# A minibinder against a bacterial cyclodipeptide synthase

The starting design is a helical minibinder of 89 residues, modelled against a bacterial cyclodipeptide synthase.

Target: MSHDLNNISGVCSVPSSTSINLKYKAKIASVSPGEHRHNFELSEHCFLGISLENSHFQPEKLASIVQWISRRFTQCTVLVGDSIHRLTLQSVHDMHPSIALTTALQLGKRFVGESQPVFEHFRALTQFRFITCQGVQALASYQHLHAQLTHLYRADAAFSQSVKCFAEHYLRKRLEASTPAEWARKVGFSTAYFLEEFAIFACLQQQGHSVMIYPGSFSTLSEIAQGLHPQAPDELKALTIVSLCLKGR

Starting design: SLAKIIASNPTLQKFQNDLFNEIDDFLDEKLQGERIGGARKGIEALSDEEFKELKQFVEDYIKDHKGLVTPEELKLVYQYFKEFLDSVR

Co-folded model of the target and the binder:
Amino acid sequence: MSHDLNNISGVCSVPSSTSINLKYKAKIASVSPGEHRHNFELSEHCFLGISLENSHFQPEKLASIVQWISRRFTQCTVLVGDSIHRLTLQSVHDMHPSIALTTALQLGKRFVGESQPVFEHFRALTQFRFITCQGVQALASYQHLHAQLTHLYRADAAFSQSVKCFAEHYLRKRLEASTPAEWARKVGFSTAYFLEEFAIFACLQQQGHSVMIYPGSFSTLSEIAQGLHPQAPDELKALTIVSLCLKGR
Amino acid sequence: SLAKIIASNPTLQKFQNDLFNEIDDFLDEKLQGERIGGARKGIEALSDEEFKELKQFVEDYIKDHKGLVTPEELKLVYQYFKEFLDSVR
Repeated sequence: MSHDLNNISGVCSVPSSTSINLKYKAKIASVSPGEHRHNFELSEHCFLGISLENSHFQPEKLASIVQWISRRFTQCTVLVGDSIHRLTLQSVHDMHPSIALTTALQLGKRFVGESQPVFEHFRALTQFRFITCQGVQALASYQHLHAQLTHLYRADAAFSQSVKCFAEHYLRKRLEASTPAEWARKVGFSTAYFLEEFAIFACLQQQGHSVMIYPGSFSTLSEIAQGLHPQAPDELKALTIVSLCLKGR
Repeated sequence: SLAKIIASNPTLQKFQNDLFNEIDDFLDEKLQGERIGGARKGIEALSDEEFKELKQFVEDYIKDHKGLVTPEELKLVYQYFKEFLDSVR
């Protein structure tokens, strides 16, 4: 009698994880830089960027992303995009700045709590560890890298245009008509968002997290990897970005 | 390097990525979703017969999609994947 199988209490006592239905399949849309396509999996660990209020991180889609990770990496740092989401709340939802940060942090905590069953389902294959953007932003290394990126944004026209274009592309998918003045102000919030996010990614790379998994693309980071922004931080030049797409089954 | 040449050509990069995705699907089917450690470790875990099937699958894919690239580009793709598979097994 296989009592050990029945008495593997972690498996038998987690019925919600055995009921997760994988409606989507994660596939690689691109790897940046492209020459890492065949060897990014040699790293034993990665980090997963989480965007709050993003449909790619709803439980069914998240489960497919986490499955894809669990088959390839023994360790994954889950980076919760909490604090930086305050800038999206102000740009996309017109939220007052006095409450935007508190709201973003609460949404981040809700994500962590609600997503635990998904990550626990794969815990036998991959160790998942949660960190927050707020936590990373408390580091001295973040302050230095963010200042470096902010200076580059002001001093380098090609970099500034790249970040601005990326921010505008993001907002056009999410905003209805805006006056020219409102549009410019909202683009300012989104460029600030991406400069903070890039500094956070650079901090993680500096800590040895050189492979990022994300269900989407980052045009500016791809350009950095291609050498189009030679003044960008070395940490971003050294970052491998694996962009996933999700296909319905 | 061949990897860098492919990465600098968007058509070749897409071809390479699509075929690696097909290889991933092949491995997922043969290894039934267990952790494979990536394409290299997944290919190492195949039986000799399954590896023969994979090699044939890769050759057939390249042949079936030859119209997506120039003849010179096709040579680069074929050489890249032959070297990749030889490096693993």

Binder helix 2 lies against the target strands bearing K25, K27, I28 and A29 and reaches target R37. The following loop runs past target R71, while helix 5 meets target H38. All structures and binding effects are computed predictions and may be mistaken.

Each round changes binder residues in the running best, initially the starting design. Because changes come in groups, explanations for individual residues are inferences.

## Helix 2 and its neighbours

Round 1 introduces N17->H/D28->Y. N17 hydrogen-bonds to target R37 and the backbone of target I28 and A29; D28 forms salt bridges with target K25 and R71. Predicted binding is much weaker. No reliable pose emerges, possibly because the rings disrupt two polar anchors at once.

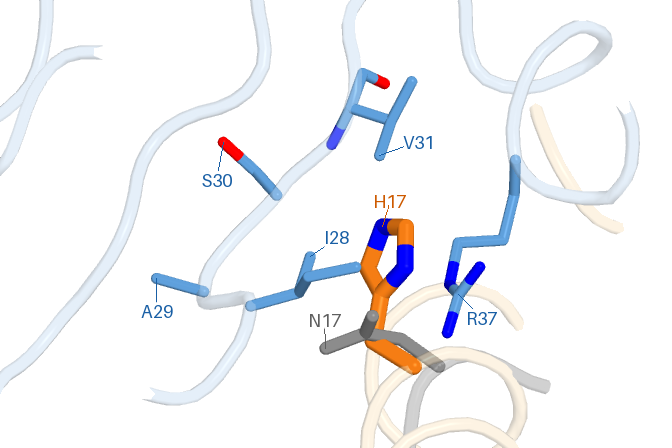
N17->H near target I28, A29 and R37, with the old side chain gray, the new one orange and target residues blue. Dashes in these pictures mark polar contacts in a single prediction; a bond that most other predictions lack is treated as absent in the text.

In round 2, Q16->S/R40->M/Y80->E alters a contact with target R37, a marginal one with target H38 and L42, and a ring hydrogen-bonded to H38, respectively. Predicted affinity decreases. M40 remains marginal and E80 keeps both kinds of contact with H38, but S16 loses R37, as does binder N21's hydrogen bond. Poorer support for R37 may be responsible.

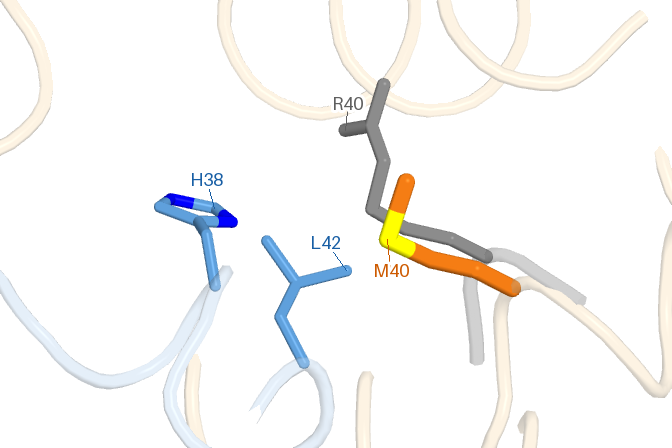
R40->M beside target H38 and L42.

Round 3 tests D24->F/I36->L. D24 pairs with target R72, close to the like-charged target E41, and I36 bonds backbone to backbone with target R71. The pair is predicted to be strongly deleterious. L36 keeps its bond, while F24 rests against R71 and R72 without offsetting their charge, suggesting that the acid matters.

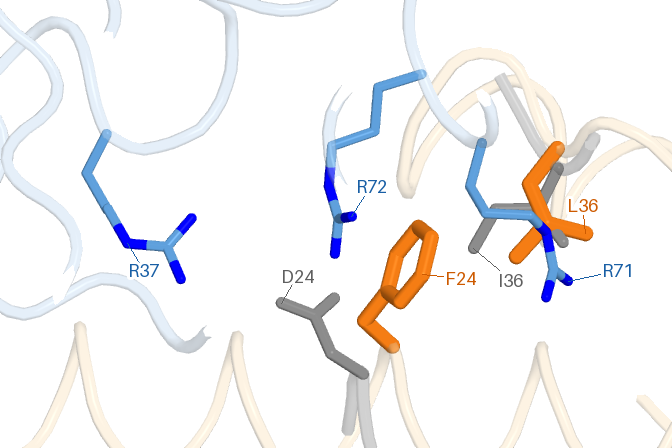
D24->F/I36->L with target R37, R71 and R72.

Round 4 makes A3->T/D25->Y/Y80->Q. A3 grazes target E35 and H38, D25 bridges target K25 and K27, and Y80 lies against H38. Predicted affinity falls sharply. T3 touches E35 and Q80 retains only a hydrogen bond to H38. Y25 merely leans on K25, and binder D28 also loses that lysine, so the missing salt bridges are a likely cause.

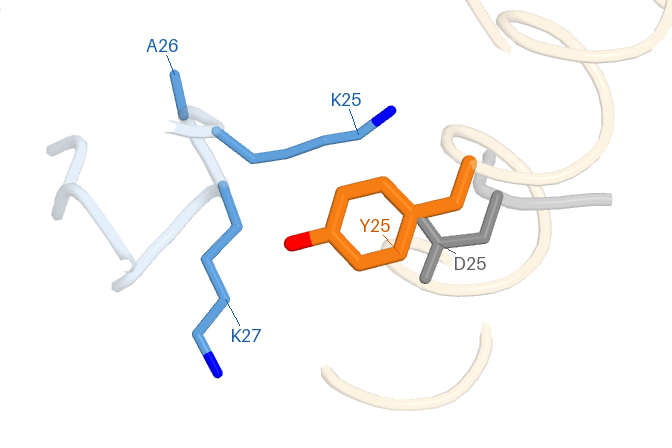
D25->Y with target K25, A26 and K27.

## The loop and the flanking helices

Round 5 applies R35->N/F84->Y, where R35 contacts target S70 and R71 and F84 contacts target H38. The combination is predicted to be neutral and is not kept. N35 touches target R71 and L125, and Y84 stays on H38. Two loop backbone bonds to R71 disappear, suggesting some tolerance for rearrangement.

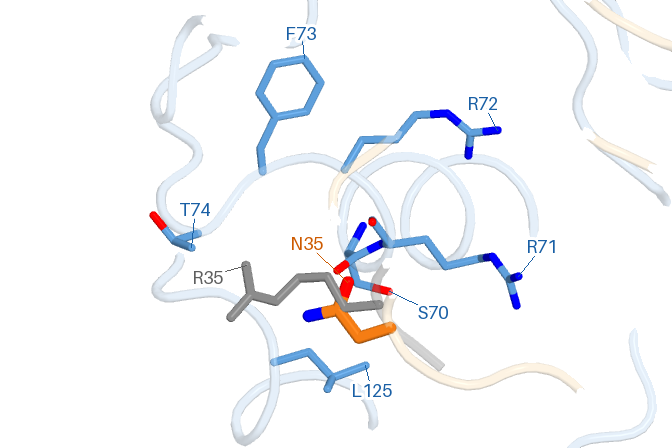
R35->N near target S70, R71 and L125.

Round 6 combines N17->E/G33->A/G38->L, replacing the asparagine bonded to target I28, A29 and R37 and two glycines that skim target R71. This is expected to reduce affinity greatly. A33 hardly reaches the target, and L38 gains contacts with target R71 and R72. E17 forms a salt bridge with R37 but loses the backbone bonds, probably because a carboxylate cannot donate hydrogen bonds. Replacing the glycines may also strain the loop.

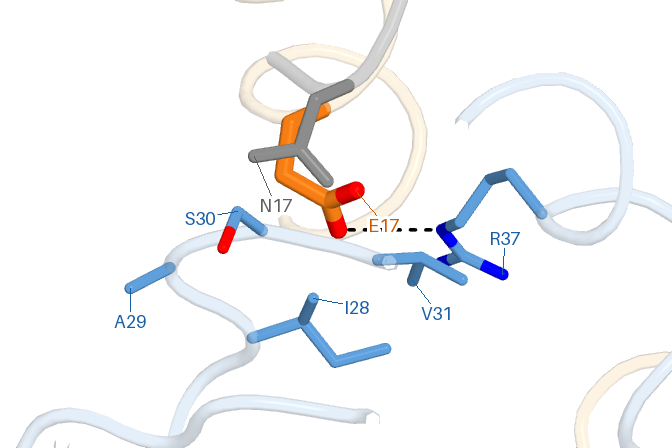
N17->E with target I28, A29 and R37.

In round 7, A39->L/Y80->S changes a residue whose backbone bonds to target E41 and the tyrosine on target H38. Predicted binding is essentially unchanged, and the running best stands. L39 preserves the backbone bond while S80 loses steady contact, so the tyrosine's hydrogen bond appears dispensable.

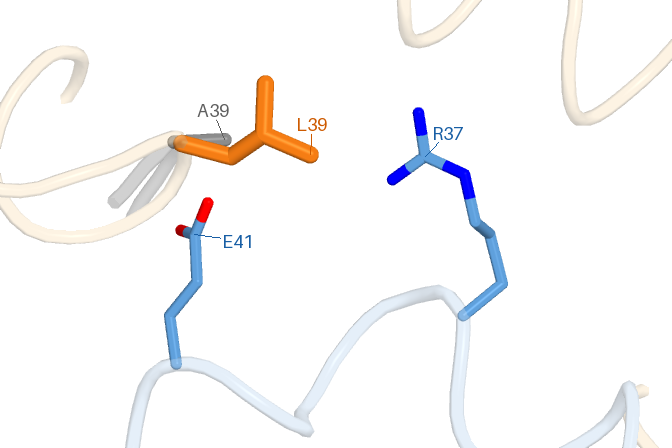
A39->L with target R37 and E41.

Round 8 brings N21->W/R35->W. N21 hydrogen-bonds to target R37 and the I28 backbone, and R35 lies along target S70 and R71. Predicted affinity decreases steeply. The model finds no dependable pose; tryptophan may be too bulky for the polar site at position 21, although either change could be responsible.

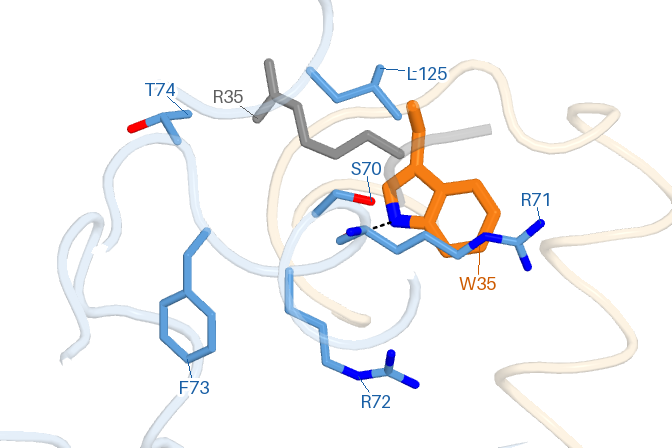
R35->W near target S70, R71 and L125.

Round 9 tries A3->R/N17->V/D24->Q, affecting a faint contact with target E35 and H38, the bonds to target I28, A29 and R37, and the salt bridge to target R72. The set is predicted to be highly deleterious. Its placement is uncertain, but valine offers no side-chain hydrogen bonds and glutamine no charge, which could undo both anchors.

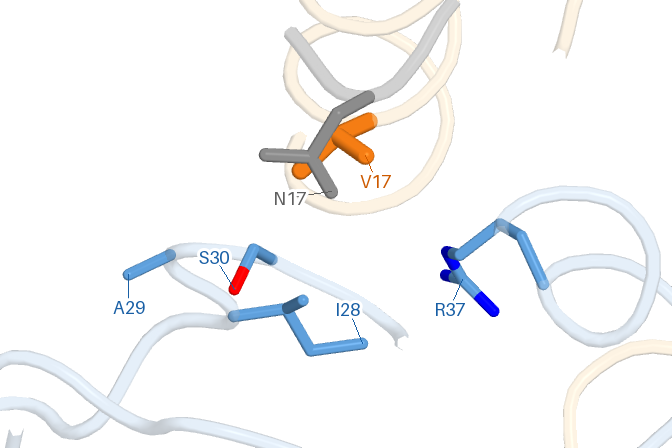
N17->V with target I28, A29, S30 and R37.

Round 10 introduces D28->E/G33->D/R35->F. D28 pairs with target K25 and R71, G33 brushes R71, and R35 contacts target S70 and R71. Predicted binding is stronger, and this becomes the running best. E28 keeps both salt bridges, D33 makes no steady contact, and F35 rests on R71 while bonding to it through the backbone. Binder Q32 gains a backbone bond to R71 and I36 reaches target L125, though two earlier loop bonds are lost. Removing a positive charge beside the target arginines may help, together with the ring's packing.

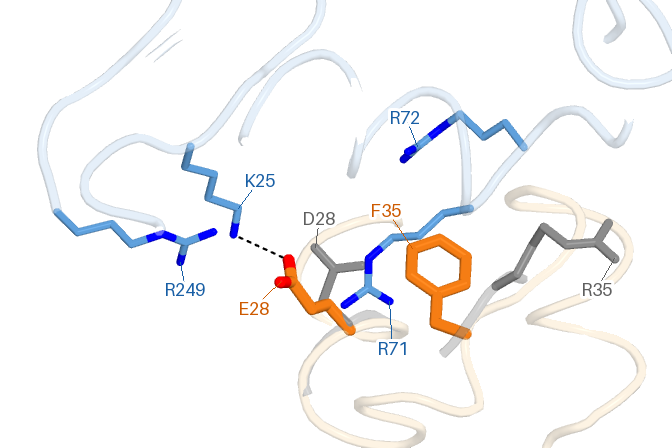
R35->F and D28->E near target K25, R71 and R72, with the old binder laid onto the new pose.

## Contacts around target H38 and R71

Round 11 makes R40->Q/Y80->F. In the running best, R40 bonds to the target H38 backbone and touches target L42, while Y80 lies against H38 and hydrogen-bonds to it. The pair is expected to enhance affinity and is carried forward. Q40 keeps the backbone bond, F80 keeps the ring contact, and binder K4 now meets target E35. These contacts do not clearly explain the gain.

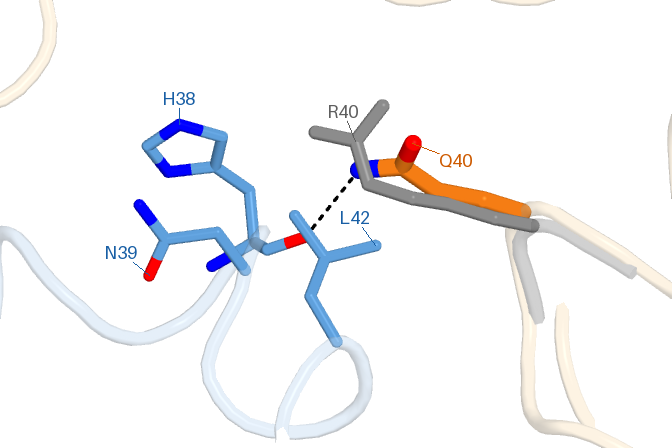
R40->Q with target H38, N39 and L42.

Round 12 tests A3->P/F35->L/Q40->K at residues contacting target E35, R71 and the H38 backbone, respectively. Predicted affinity decreases. P3 adds contact with H38, but L35 scarcely reaches R71, K40 loses the backbone bond, and binder Q32 releases R71. The losses plausibly outweigh the addition.

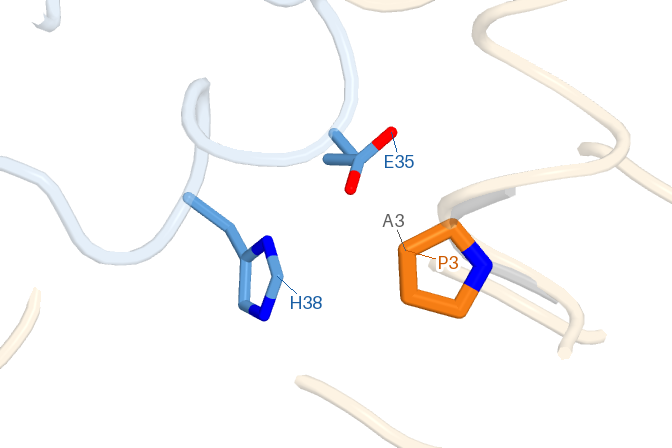
A3->P with target E35 and H38.

In round 13, F35->Y/A39->I changes the ring on target R71 and the residue backbone-bonded to target E41. The result is predicted to be neutral and is not adopted. Both backbone bonds survive; Y35 loses its packing against R71 while I39 gains some against E41, perhaps an even trade.

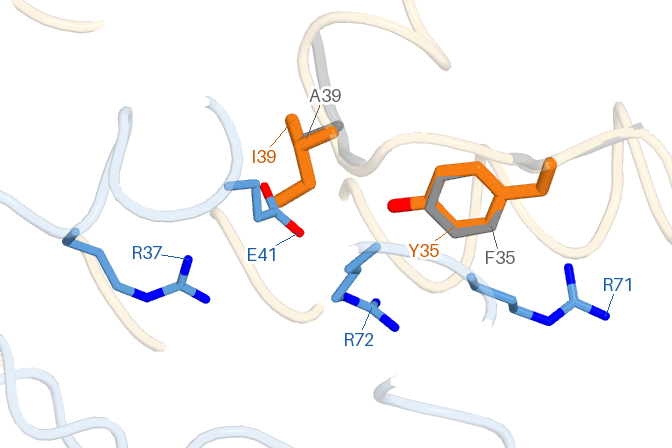
F35->Y/A39->I with target R37, E41, R71 and R72.

## Polar contacts across the site

Round 14 applies I6->F/E28->D/Q40->I. I6 has no steady target contact, E28 pairs with target K25 and touches R71, and Q40 bonds to the target H38 backbone. Predicted binding is weaker. F6 stays off the interface, and D28 forms salt bridges with K25 and R71. I40 trades the hydrogen bond for packing against target N39 and L42, which, along with shifted loop bonds, may explain the decline.

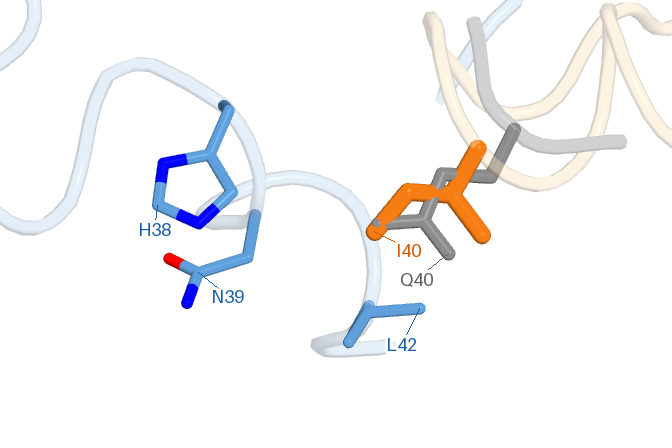
Q40->I with target H38, N39 and L42.

Round 15 tries N17->Q/D33->I. N17 bonds to target I28, A29 and R37, and D33 now hydrogen-bonds to target T18. The changes are expected to reduce affinity. Q17 retains I28 and R37 but loses A29, and binder N21 loses R37. I33 gives up T18 for a backbone bond to target R71. Even a slightly longer amide seems to disturb the network.

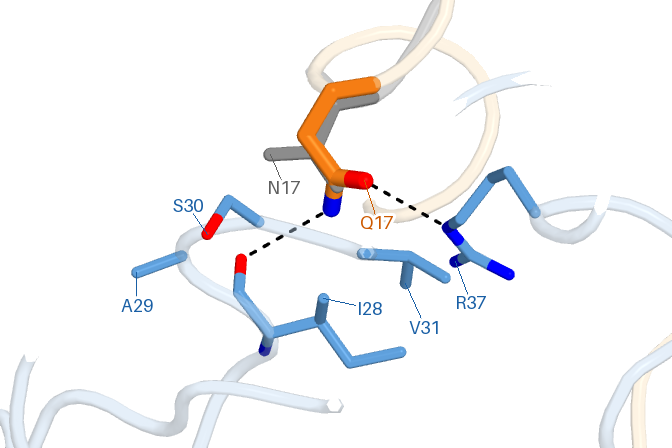
N17->Q with target I28, A29 and R37.

## What the predictions favor

The overall best comes from round 11 and carries D28->E/G33->D/R35->F/R40->Q/Y80->F. Its predicted binding is much stronger than the starting design's, with a confidently modelled interface.

Final design: SLAKIIASNPTLQKFQNDLFNEIDDFLEEKLQDEFIGGAQKGIEALSDEEFKELKQFVEDYIKDHKGLVTPEELKLVYQFFKEFLDSVR

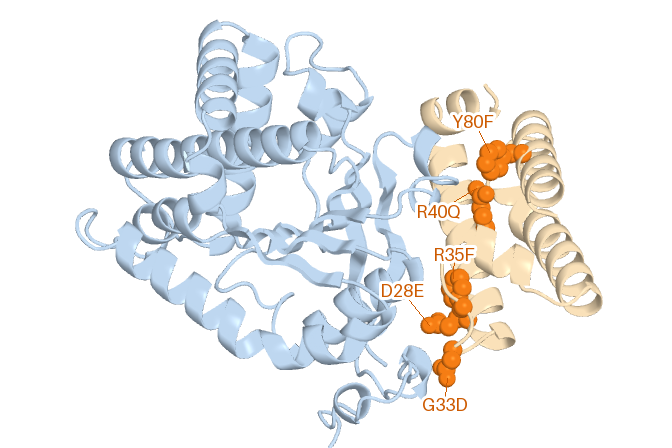
The final complex, target pale blue and binder pale orange, with side chains that differ from the start as orange spheres.

The predictions favor short amides at binder positions 17 and 21, bonding to the target strand backbone and R37, with Q16 and F20 alongside that arginine. Acids at binder 24, 25 and 28 complement target R72, K25, K27 and R71.

In the binder loop, they favor backbone bonds to target R71, phenylalanine at 35 and aspartate at 33 near target T18. Around target H38, the preferred combination is glutamine at binder 40 and phenylalanines at 80 and 84. Binder 39 bonds through its backbone and appears to tolerate larger aliphatic side chains.

The main things to avoid are replacing binder N17 and putting aromatic rings at the polar sites 21, 24, 25 and 28. Every design that does so has weaker predicted binding, although none of those changes is tested alone.